User: The target is a REase AHJR-like domain-containing protein from Candidatus Marsarchaeota, possibly just one domain: MKYEGGLFLGLEVVAPSEEGREIAKAAMLHYLSQGYWVFPVTTAAPAGGAPDLIAVRGDPVAVEIESSNEVETHPEQVAANMVKPSTKRFKEVHVWTSHEKLERVRQILESLDAQEKSKVRLFSPSSAPPPEPIPLKKVLLKFGHKVYAVPSEEVTPEVYEMRSRAKVVKEDGKLVLRCDGREVRLTILSEGE

The starting design is a 63-residue minibinder: MKFELTAFVRTGKKRKRYTKTIDGDDIIDALLEMIEFIRKKYKNNVDDLVIYSDENDLFLRPV

Modelled complex:
């Protein structure tokens, strides 16, 4: 399933667990508050793997989201993610995990050689600096080849769920989603091709 | 390998769409090259940026 638009849309592909999604949201807010462009990577993983997020302010940063369960049950995969072939083009690798698993992830990091370790930084939602407030004014939604900007507060979980199955029309200057007898009307702030 | 990526860029009321065929070892290499292309043209003066392909969407939140 492909997700279109929105800061937090597509995180289900990046972080399938609820905890993972919350960690990913905290990471995205952190980078956005620090002036980064942030991309959730929703593509099918290439042979060399893909980071969960890419954050760019200068040189790009690879961001890996590791839930508590992943750290407990697949520590070798956590280590592998720190040194994926696809991350060779990144100056830094940032690993985000729960506060409770930070020490365990630090132990995993110590298993890497010195050069690999020097690229890795560890974060958790509770250990990162508080983000500056982000004015989340709008979300971009793509339907076919058109991109619509709508107010961020109107993109609810219901709207997100409906996107892949809804019939989408413009009525009276609104973007109208219809699915299963339900109808949601979204404000169009702007649109493009 | 060749990847076709499209970037939608908005600065204020101005909108531009760039479609490029990029050689890379994988789609991540191609994405990074597309990002660098946009940053060279616009620096940080971007209000909306979405980068996508026919088969995969990669998104940047608008400011």
């Amino acid at each position: 399933m492909k997700y279109e638009g929105g800061l937090f849309l597509g995180l289900e592909v990046v972080a399938p667990s609820e905890e993972g999604r919350e960690i990913a949201k905290a990471a995205m807010l952190h980078y956005l508050s620090q002036g980064y462009w942030v991309f959730p990577v929703t593509t099918a993983a290439p042979a060399g793997g893909a980071p969960d997020l890419i954050a760019v302010r200068g040189d790009p940063v690879a961001v890996e989201i590791e839930s508590s369960n992943e750290v407990e049950t697949h520590p070798e995969q956590v280590a592998a993610n720190m040194v994926k072939p696809s991350t060779k083009r990144f100056k830094e690798v940032h690993v985000w995990t729960s506060h409770e698993k930070l020490e365990r992830v630090r132990q995993i990091l110590e298993s890497l050689d010195a050069q690999e370790k020097s690229k890795v930084r560890l974060f958790s939602p509770s250990s990162a600096p508080p983000p500056e407030p982000i004015p989340l004014k709008k979300v971009l939604l793509k339907f076919g080849h058109k991109v619509y900007a709508v107010p961020s507060e109107e993109v609810t979980p219901e709207v997100y769920e409906m996107r892949s199955r809804a019939k989408v029309v413009k009525e009276d200057g609104k973007l109208v989603l219809r699915c299963d007898g339900r109808e949601v009307r979204l404000t169009i702030l702007s649109e493009g091709e | 390998m060749k990847f076709e990526l499209t970037a939608f860029v908005r600065t204020g009321k101005k909108r531009k769409r760039y479609t490029k065929t990029i050689d890379g070892d994988d789609i991540i290499d191609a994405l990074l090259e597309m990002i660098e292309f946009i940053r060279k043209k616009y620096k940080n003066n971007v209000d909306d940026l979405v980068i996508y392909s026919d088969e995969n969407d990669l998104f940047l939140r608008p400011v």

What is the site like?

Reply: It combines hydrophobic target strand residues, including W37, F39, I54 and V56, with nearby loops and a helix bearing R89. All structures and outcomes here are computed predictions, so real binding may differ.

User: Trial 1 makes binder substitutions E55->W and R61->V. Loop residue E55 has no stable target contact, and strand residue R61 grazes target V38. Would the predicted binding be poorer?

Reply: Yes, poorer, so the start remains the working design. The binder shifts and its D26 gains a salt bridge to target R89, but contacts at the substituted positions are unchanged, leaving the loss unexplained.

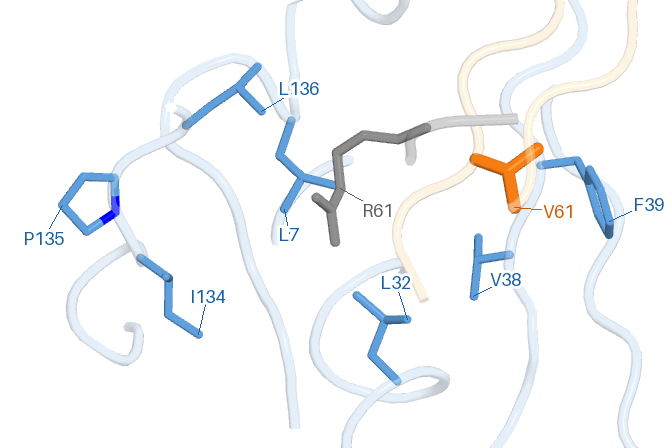
R61->V near target V38 and F39, with the old side chain gray, the new one orange and target residues blue. Dashes in these pictures mark polar contacts in a single prediction; the discussion ignores those that don't recur across predictions.

User: Trial 2 makes I51->A and F59->I, at strand positions without lasting target contacts. By your estimate, is binding strengthened, weakened or preserved?

Reply: Weakened, by this estimate. No reliable pose emerges; smaller side chains may support the binder's fold less well.

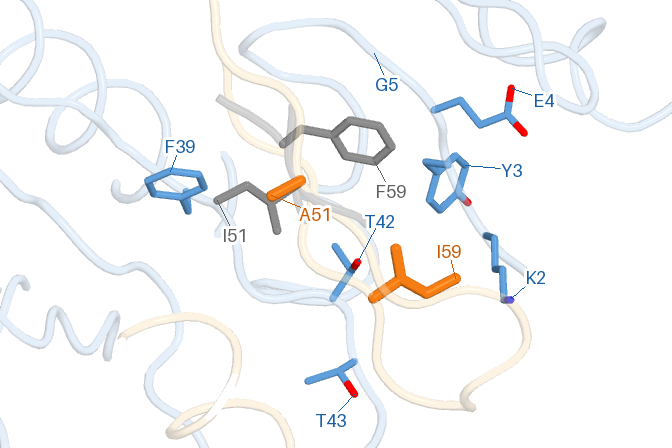
I51->A and F59->I near target F39, T42 and T43.

User: Trial 3 is I35->Y, in the helix, where isoleucine rests against target F39 and V56. Is it expected to enhance or reduce affinity?

Reply: It is expected to reduce it greatly. The binder's placement becomes uncertain, perhaps because tyrosine is too bulky for this hydrophobic spot.

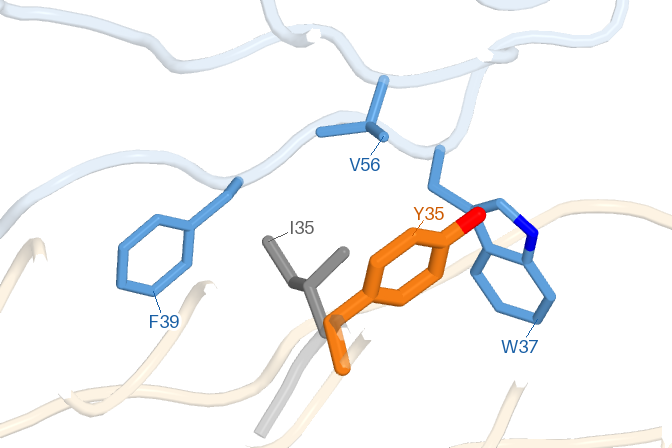
I35->Y near target W37, F39 and V56.

User: Trial 4 pairs I28->P with I51->H. Helix residue I28 meets target A50 and F90, while I51 has no steady partner. Is predicted affinity gained or lost?

Reply: It is lost, and the pose is unresolved. Proline may distort the helix, though the histidine could also contribute.

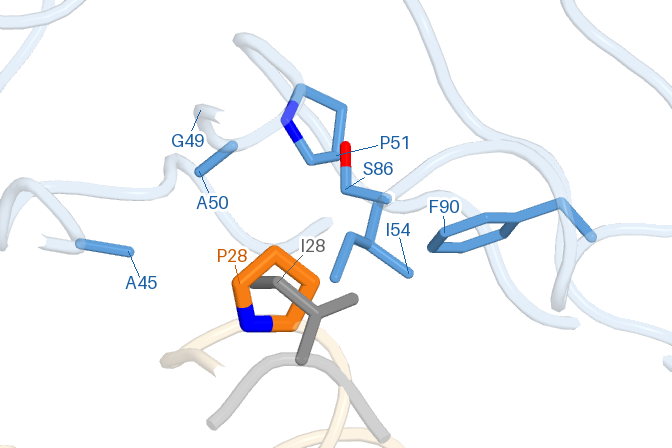
I28->P near target A50 and F90.

User: Suppose V46->I and D57->E are present, as in trial 5. Loop residue V46 touches target W37, and strand residue D57 brushes target T42. Is a poorer binder predicted?

Reply: Yes, a poorer one. Both substitutions are conservative, and there is no dependable pose to explain why.

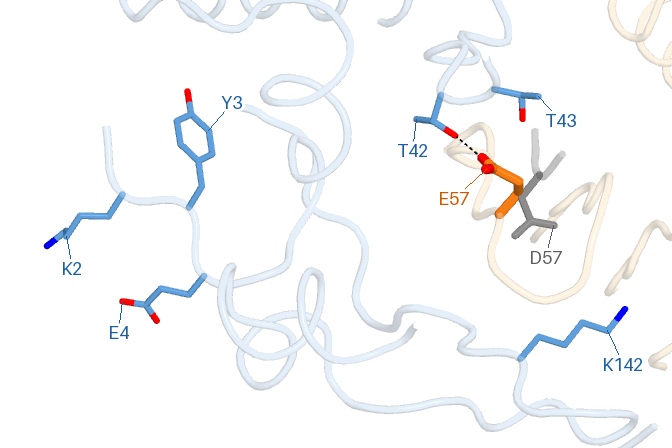
D57->E near target T42 and T43.

User: Trial 6 combines D57->G and P62->M. D57 lightly touches target T42, as loop residue P62 does target L140. What is your estimate for binding?

Reply: It strengthens, by this estimate, and this becomes the working design. In a shifted pose, the G57 backbone hydrogen-bonds to target T43 and M62 lies against target W37 and F39, while binder L32 leaves target R89. Flexible methionine plausibly suits those aromatic rings, but neither substitution is tested alone.

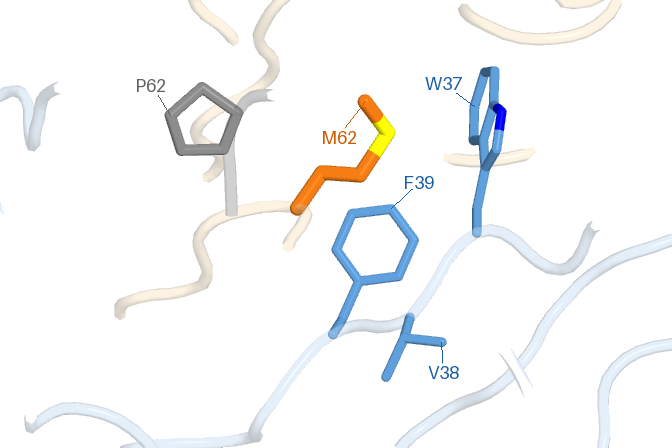
P62->M near target W37, V38 and F39.

User: Trial 7 makes I35->M and F59->S. I35 contacts target F39 and V56, and the F59 backbone now hydrogen-bonds to target T42. Do you expect enhanced or reduced affinity?

Reply: Sharply reduced affinity is expected. The binder moves, M35 trades target V56 for I54, and S59 bonds backbone to backbone with target T42. Isoleucine's branched shape may fit better, or serine may support the strand poorly.

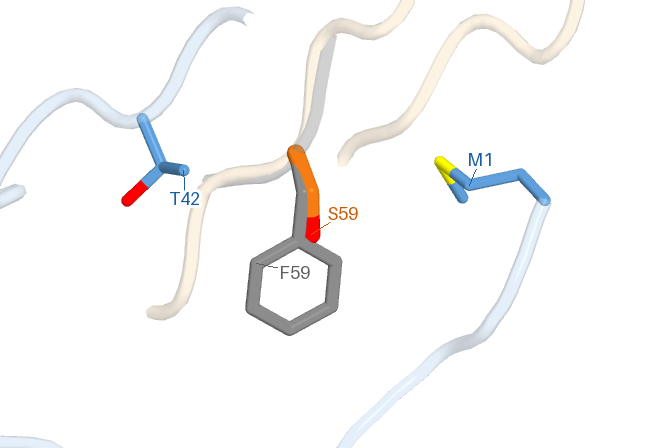
F59->S near target M1 and T42.

User: Trial 8 joins I35->Y with K43->Y. I35 sits on target F39 and V56, and loop residue K43 skims target W37. Does the variant gain or lose affinity?

Reply: It loses much of its predicted affinity and has no clear pose. As in trial 3, Y35 may crowd the interface.

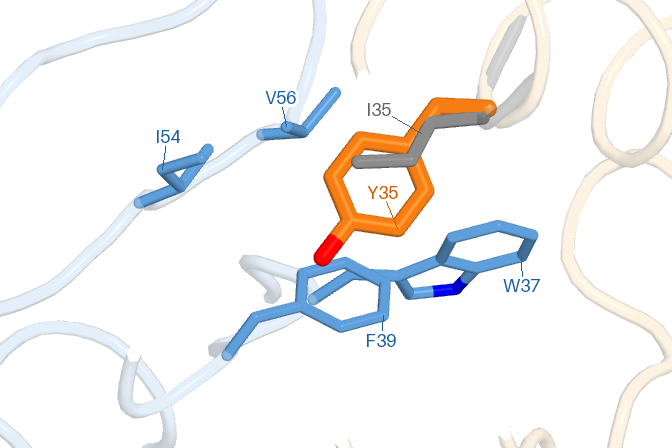
I35->Y near target F39, I54 and V56.

User: Trial 9 puts I27->Y and I28->S in the helix. I27 grazes target P46, and I28 lies against target A50 and F90. Would this be a poorer binder?

Reply: Yes, far poorer in the prediction. Y27 meets target A45, while S28 retains its neighbors and hydrogen-bonds to the target S86 backbone. The pose shifts, adding contacts elsewhere but parting binder L32 from target I54. The additions probably cannot replace the lost hydrophobic packing.

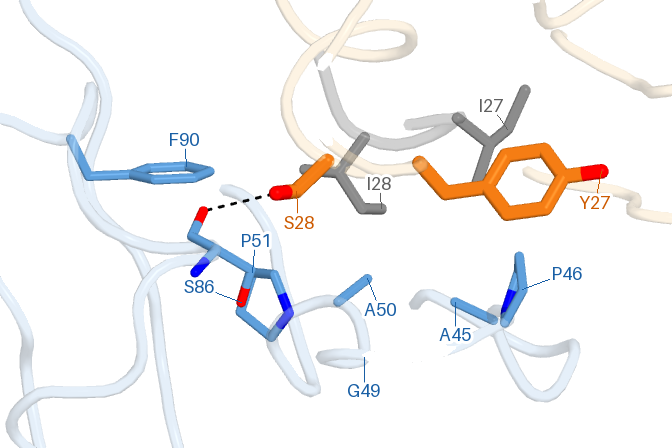
I27->Y and I28->S near target A45, A50, S86 and F90.

User: Trial 10 makes R39->V and N56->H. Helix residue R39 contacts target W37, V56 and R57, hydrogen-bonding to the R57 backbone. Loop residue N56 brushes target T43. Is binding strengthened, weakened or preserved?

Reply: Greatly weakened, by this estimate. In an altered pose, V39 reaches only target W37, and the H56 backbone bonds to target T43. Valine lacks arginine's reach and polar tip, which may explain the loss.

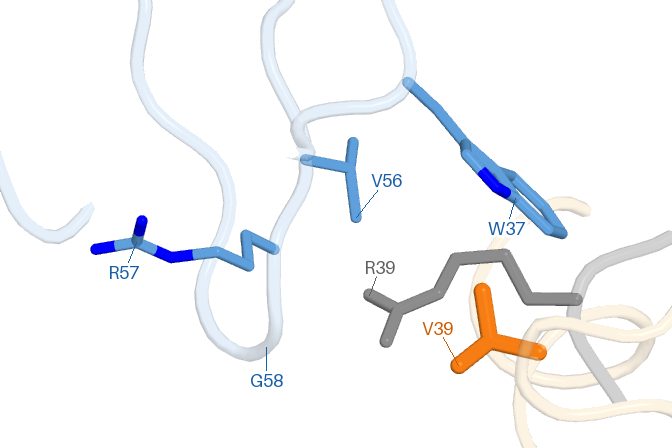
R39->V near target W37, V56 and R57.

User: Trial 11 is R61->Q, where arginine only skims target V38, F39 and P40. Is it expected to be affinity-enhancing or affinity-reducing?

Reply: It is expected to be enhancing, and joins the working design. Q61 rests on target L140 and hydrogen-bonds to its backbone. Binder R17 reaches target E193, and binder D48 gains a salt bridge to target K138, although binder R10 brings a like charge near that lysine. Neutral, polar glutamine may fit here more easily than arginine.

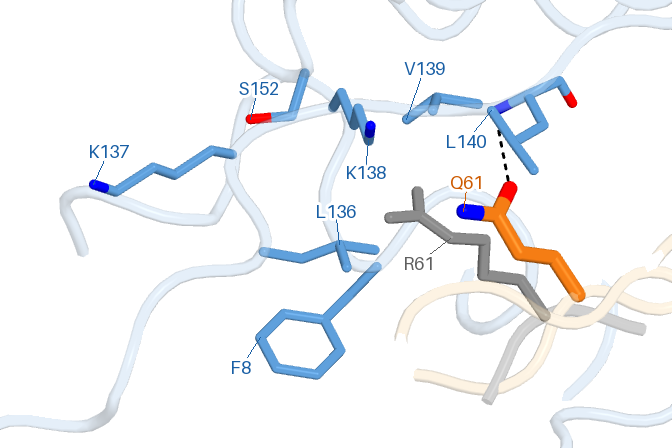
R61->Q near target K138 and L140.

User: Trial 12 makes D29->E and D48->E. Helix residue D29 now grazes target R89, while strand residue D48 pairs with target K138 and touches L140. Is affinity gained or lost?

Reply: Neither; predicted affinity is about the same, so the working design stands. E29 forms a salt bridge with target R89, and E48 with target K138. Keeping the charge may matter more than side-chain length.

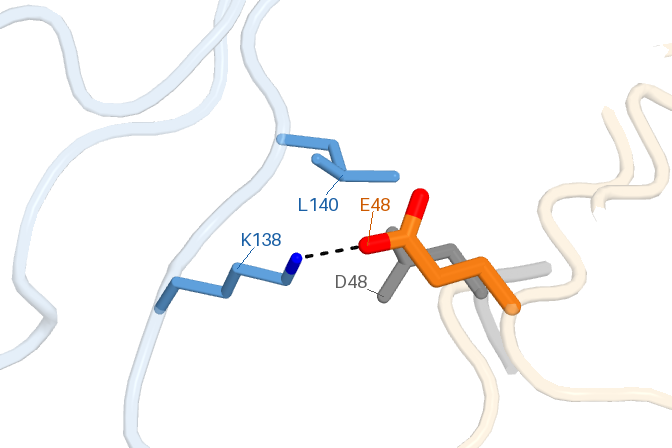
D48->E near target K138 and L140.

User: Suppose strand substitutions F59->R and L60->A are present, as in trial 13. F59 touches target K142 and bonds through its backbone to target T42. L60 covers target F39 and V41. Would binding be poorer?

Reply: No, it is predicted to be better, and both enter the working design. R59 bonds backbone to backbone with target T42, and A60 retains target F39. The binder shifts, shedding some outlying contacts and separating its R10 from target K138. Less repulsion or easier strand pairing could account for the gain.

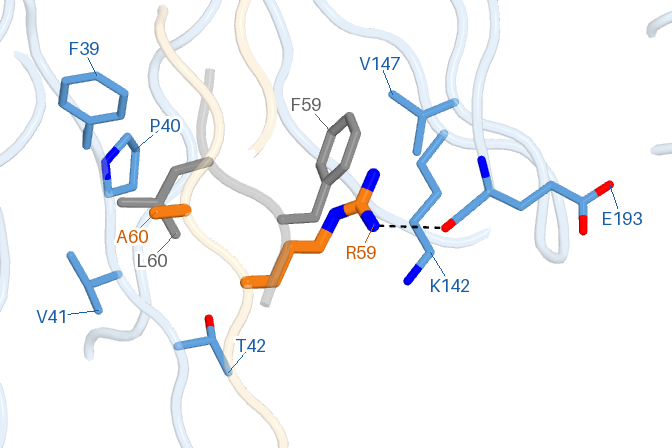
F59->R and L60->A near target F39, V41 and T42.

User: Trial 14 makes L32->E and V63->K. Binder helix residue L32 contacts target I54, P60 and F90. Terminal V63 touches target P40 and shares a backbone hydrogen bond with target V38. What is your estimate?

Reply: Binding weakens severely, by this estimate, with no trustworthy pose. Placing charges against hydrophobic surfaces is a likely cause.

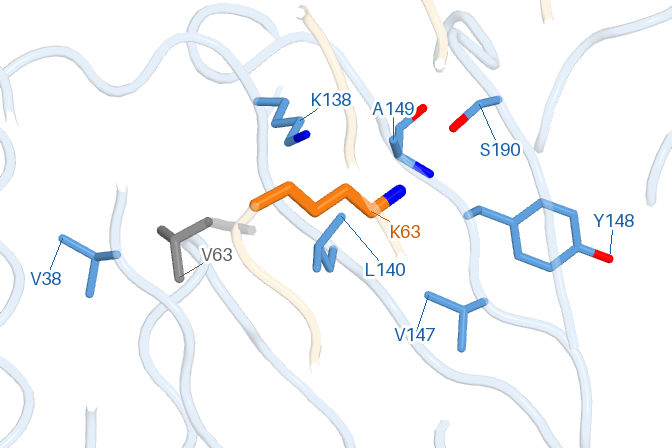
V63->K near target V38, K138 and L140.

User: Trial 15 is V63->I, replacing that same valine beside target V38 and P40. Is it expected to enhance or reduce affinity?

Reply: It is expected to do neither, so valine stays. I63 keeps the backbone bond and extends to target M28 and L32, but the extra packing apparently adds little.

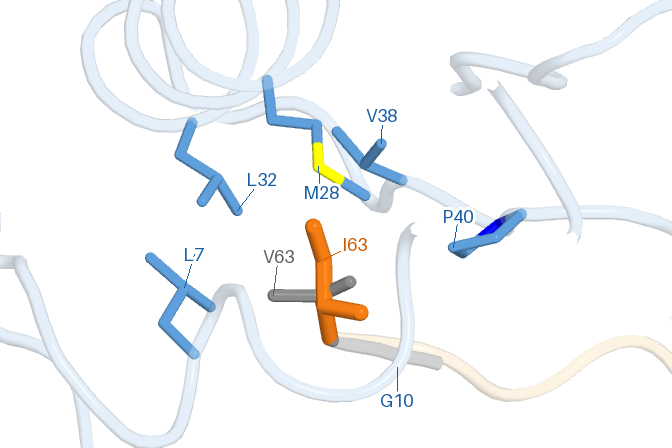
V63->I near target M28, L32, V38 and P40.

User: Trial 16 makes G57->D and M62->V. G57 skims target T42, T43 and A44, while M62 lies on target W37 and F39. Does the variant gain or lose affinity?

Reply: It loses predicted affinity, despite backbone hydrogen bonds from D57 to target A44 and from V62 to target K138. V62 still touches both rings but may cover them less well, or glycine's flexibility may be missed.

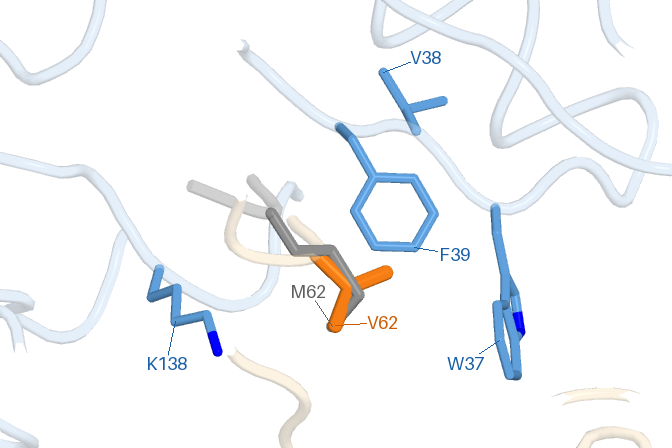
M62->V near target W37, F39 and K138.

User: Trial 17 makes L49->D and Q61->Y. Strand residue L49 contacts target W37 and F39, and Q61 now only brushes target V38, F39 and P40. Would this be a poorer binder?

Reply: Yes, a far poorer one is predicted, with no settled pose. Burying aspartate against aromatic rings is probably costly, though tyrosine may contribute.

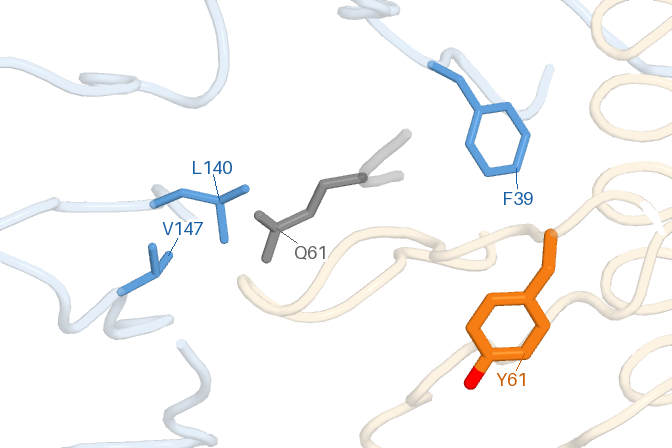
Q61->Y near target F39, L140 and V147.

User: Which design is best overall?

Reply: The working design from trial 13, predicted to bind far better than the start. It carries D57->G, F59->R, L60->A, R61->Q and P62->M: MKFELTAFVRTGKKRKRYTKTIDGDDIIDALLEMIEFIRKKYKNNVDDLVIYSDENGLRAQMV

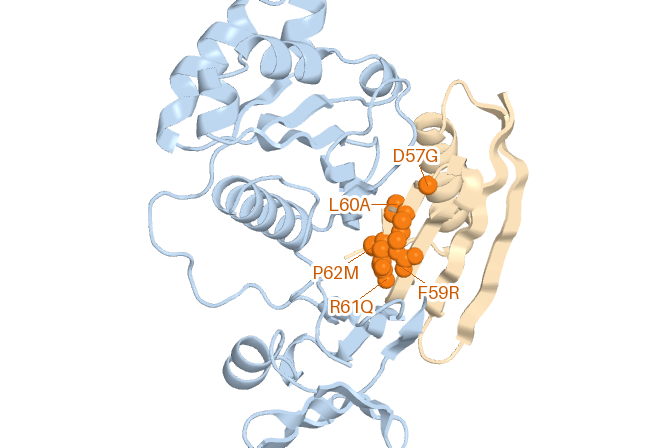
The final complex, with the target pale blue, the binder pale orange and side chains that differ from the start as orange spheres.

User: What does this target want from a binder?

Reply: The predictions favor hydrophobic cover for target W37 and F39, supplied by binder I35, I38, V46, L49, A60 and M62. Binder I28, L31 and L32 extend that cover across target A50, I54 and F90. Around it, they favor a long arginine at binder position 39, an acid at 29 facing target R89, glutamine at 61, and valine or isoleucine at 63. Binder positions 56, 59 and 63 make backbone hydrogen bonds to target A44, T42 and V38, perhaps helped by small residues at 57 and 60.

The predictions disfavor tyrosine at binder position 35. Less certainly, because those substitutions come in pairs, they disfavor proline or serine at 28, valine at 39 or 62, and charges at 32, 49 or 63.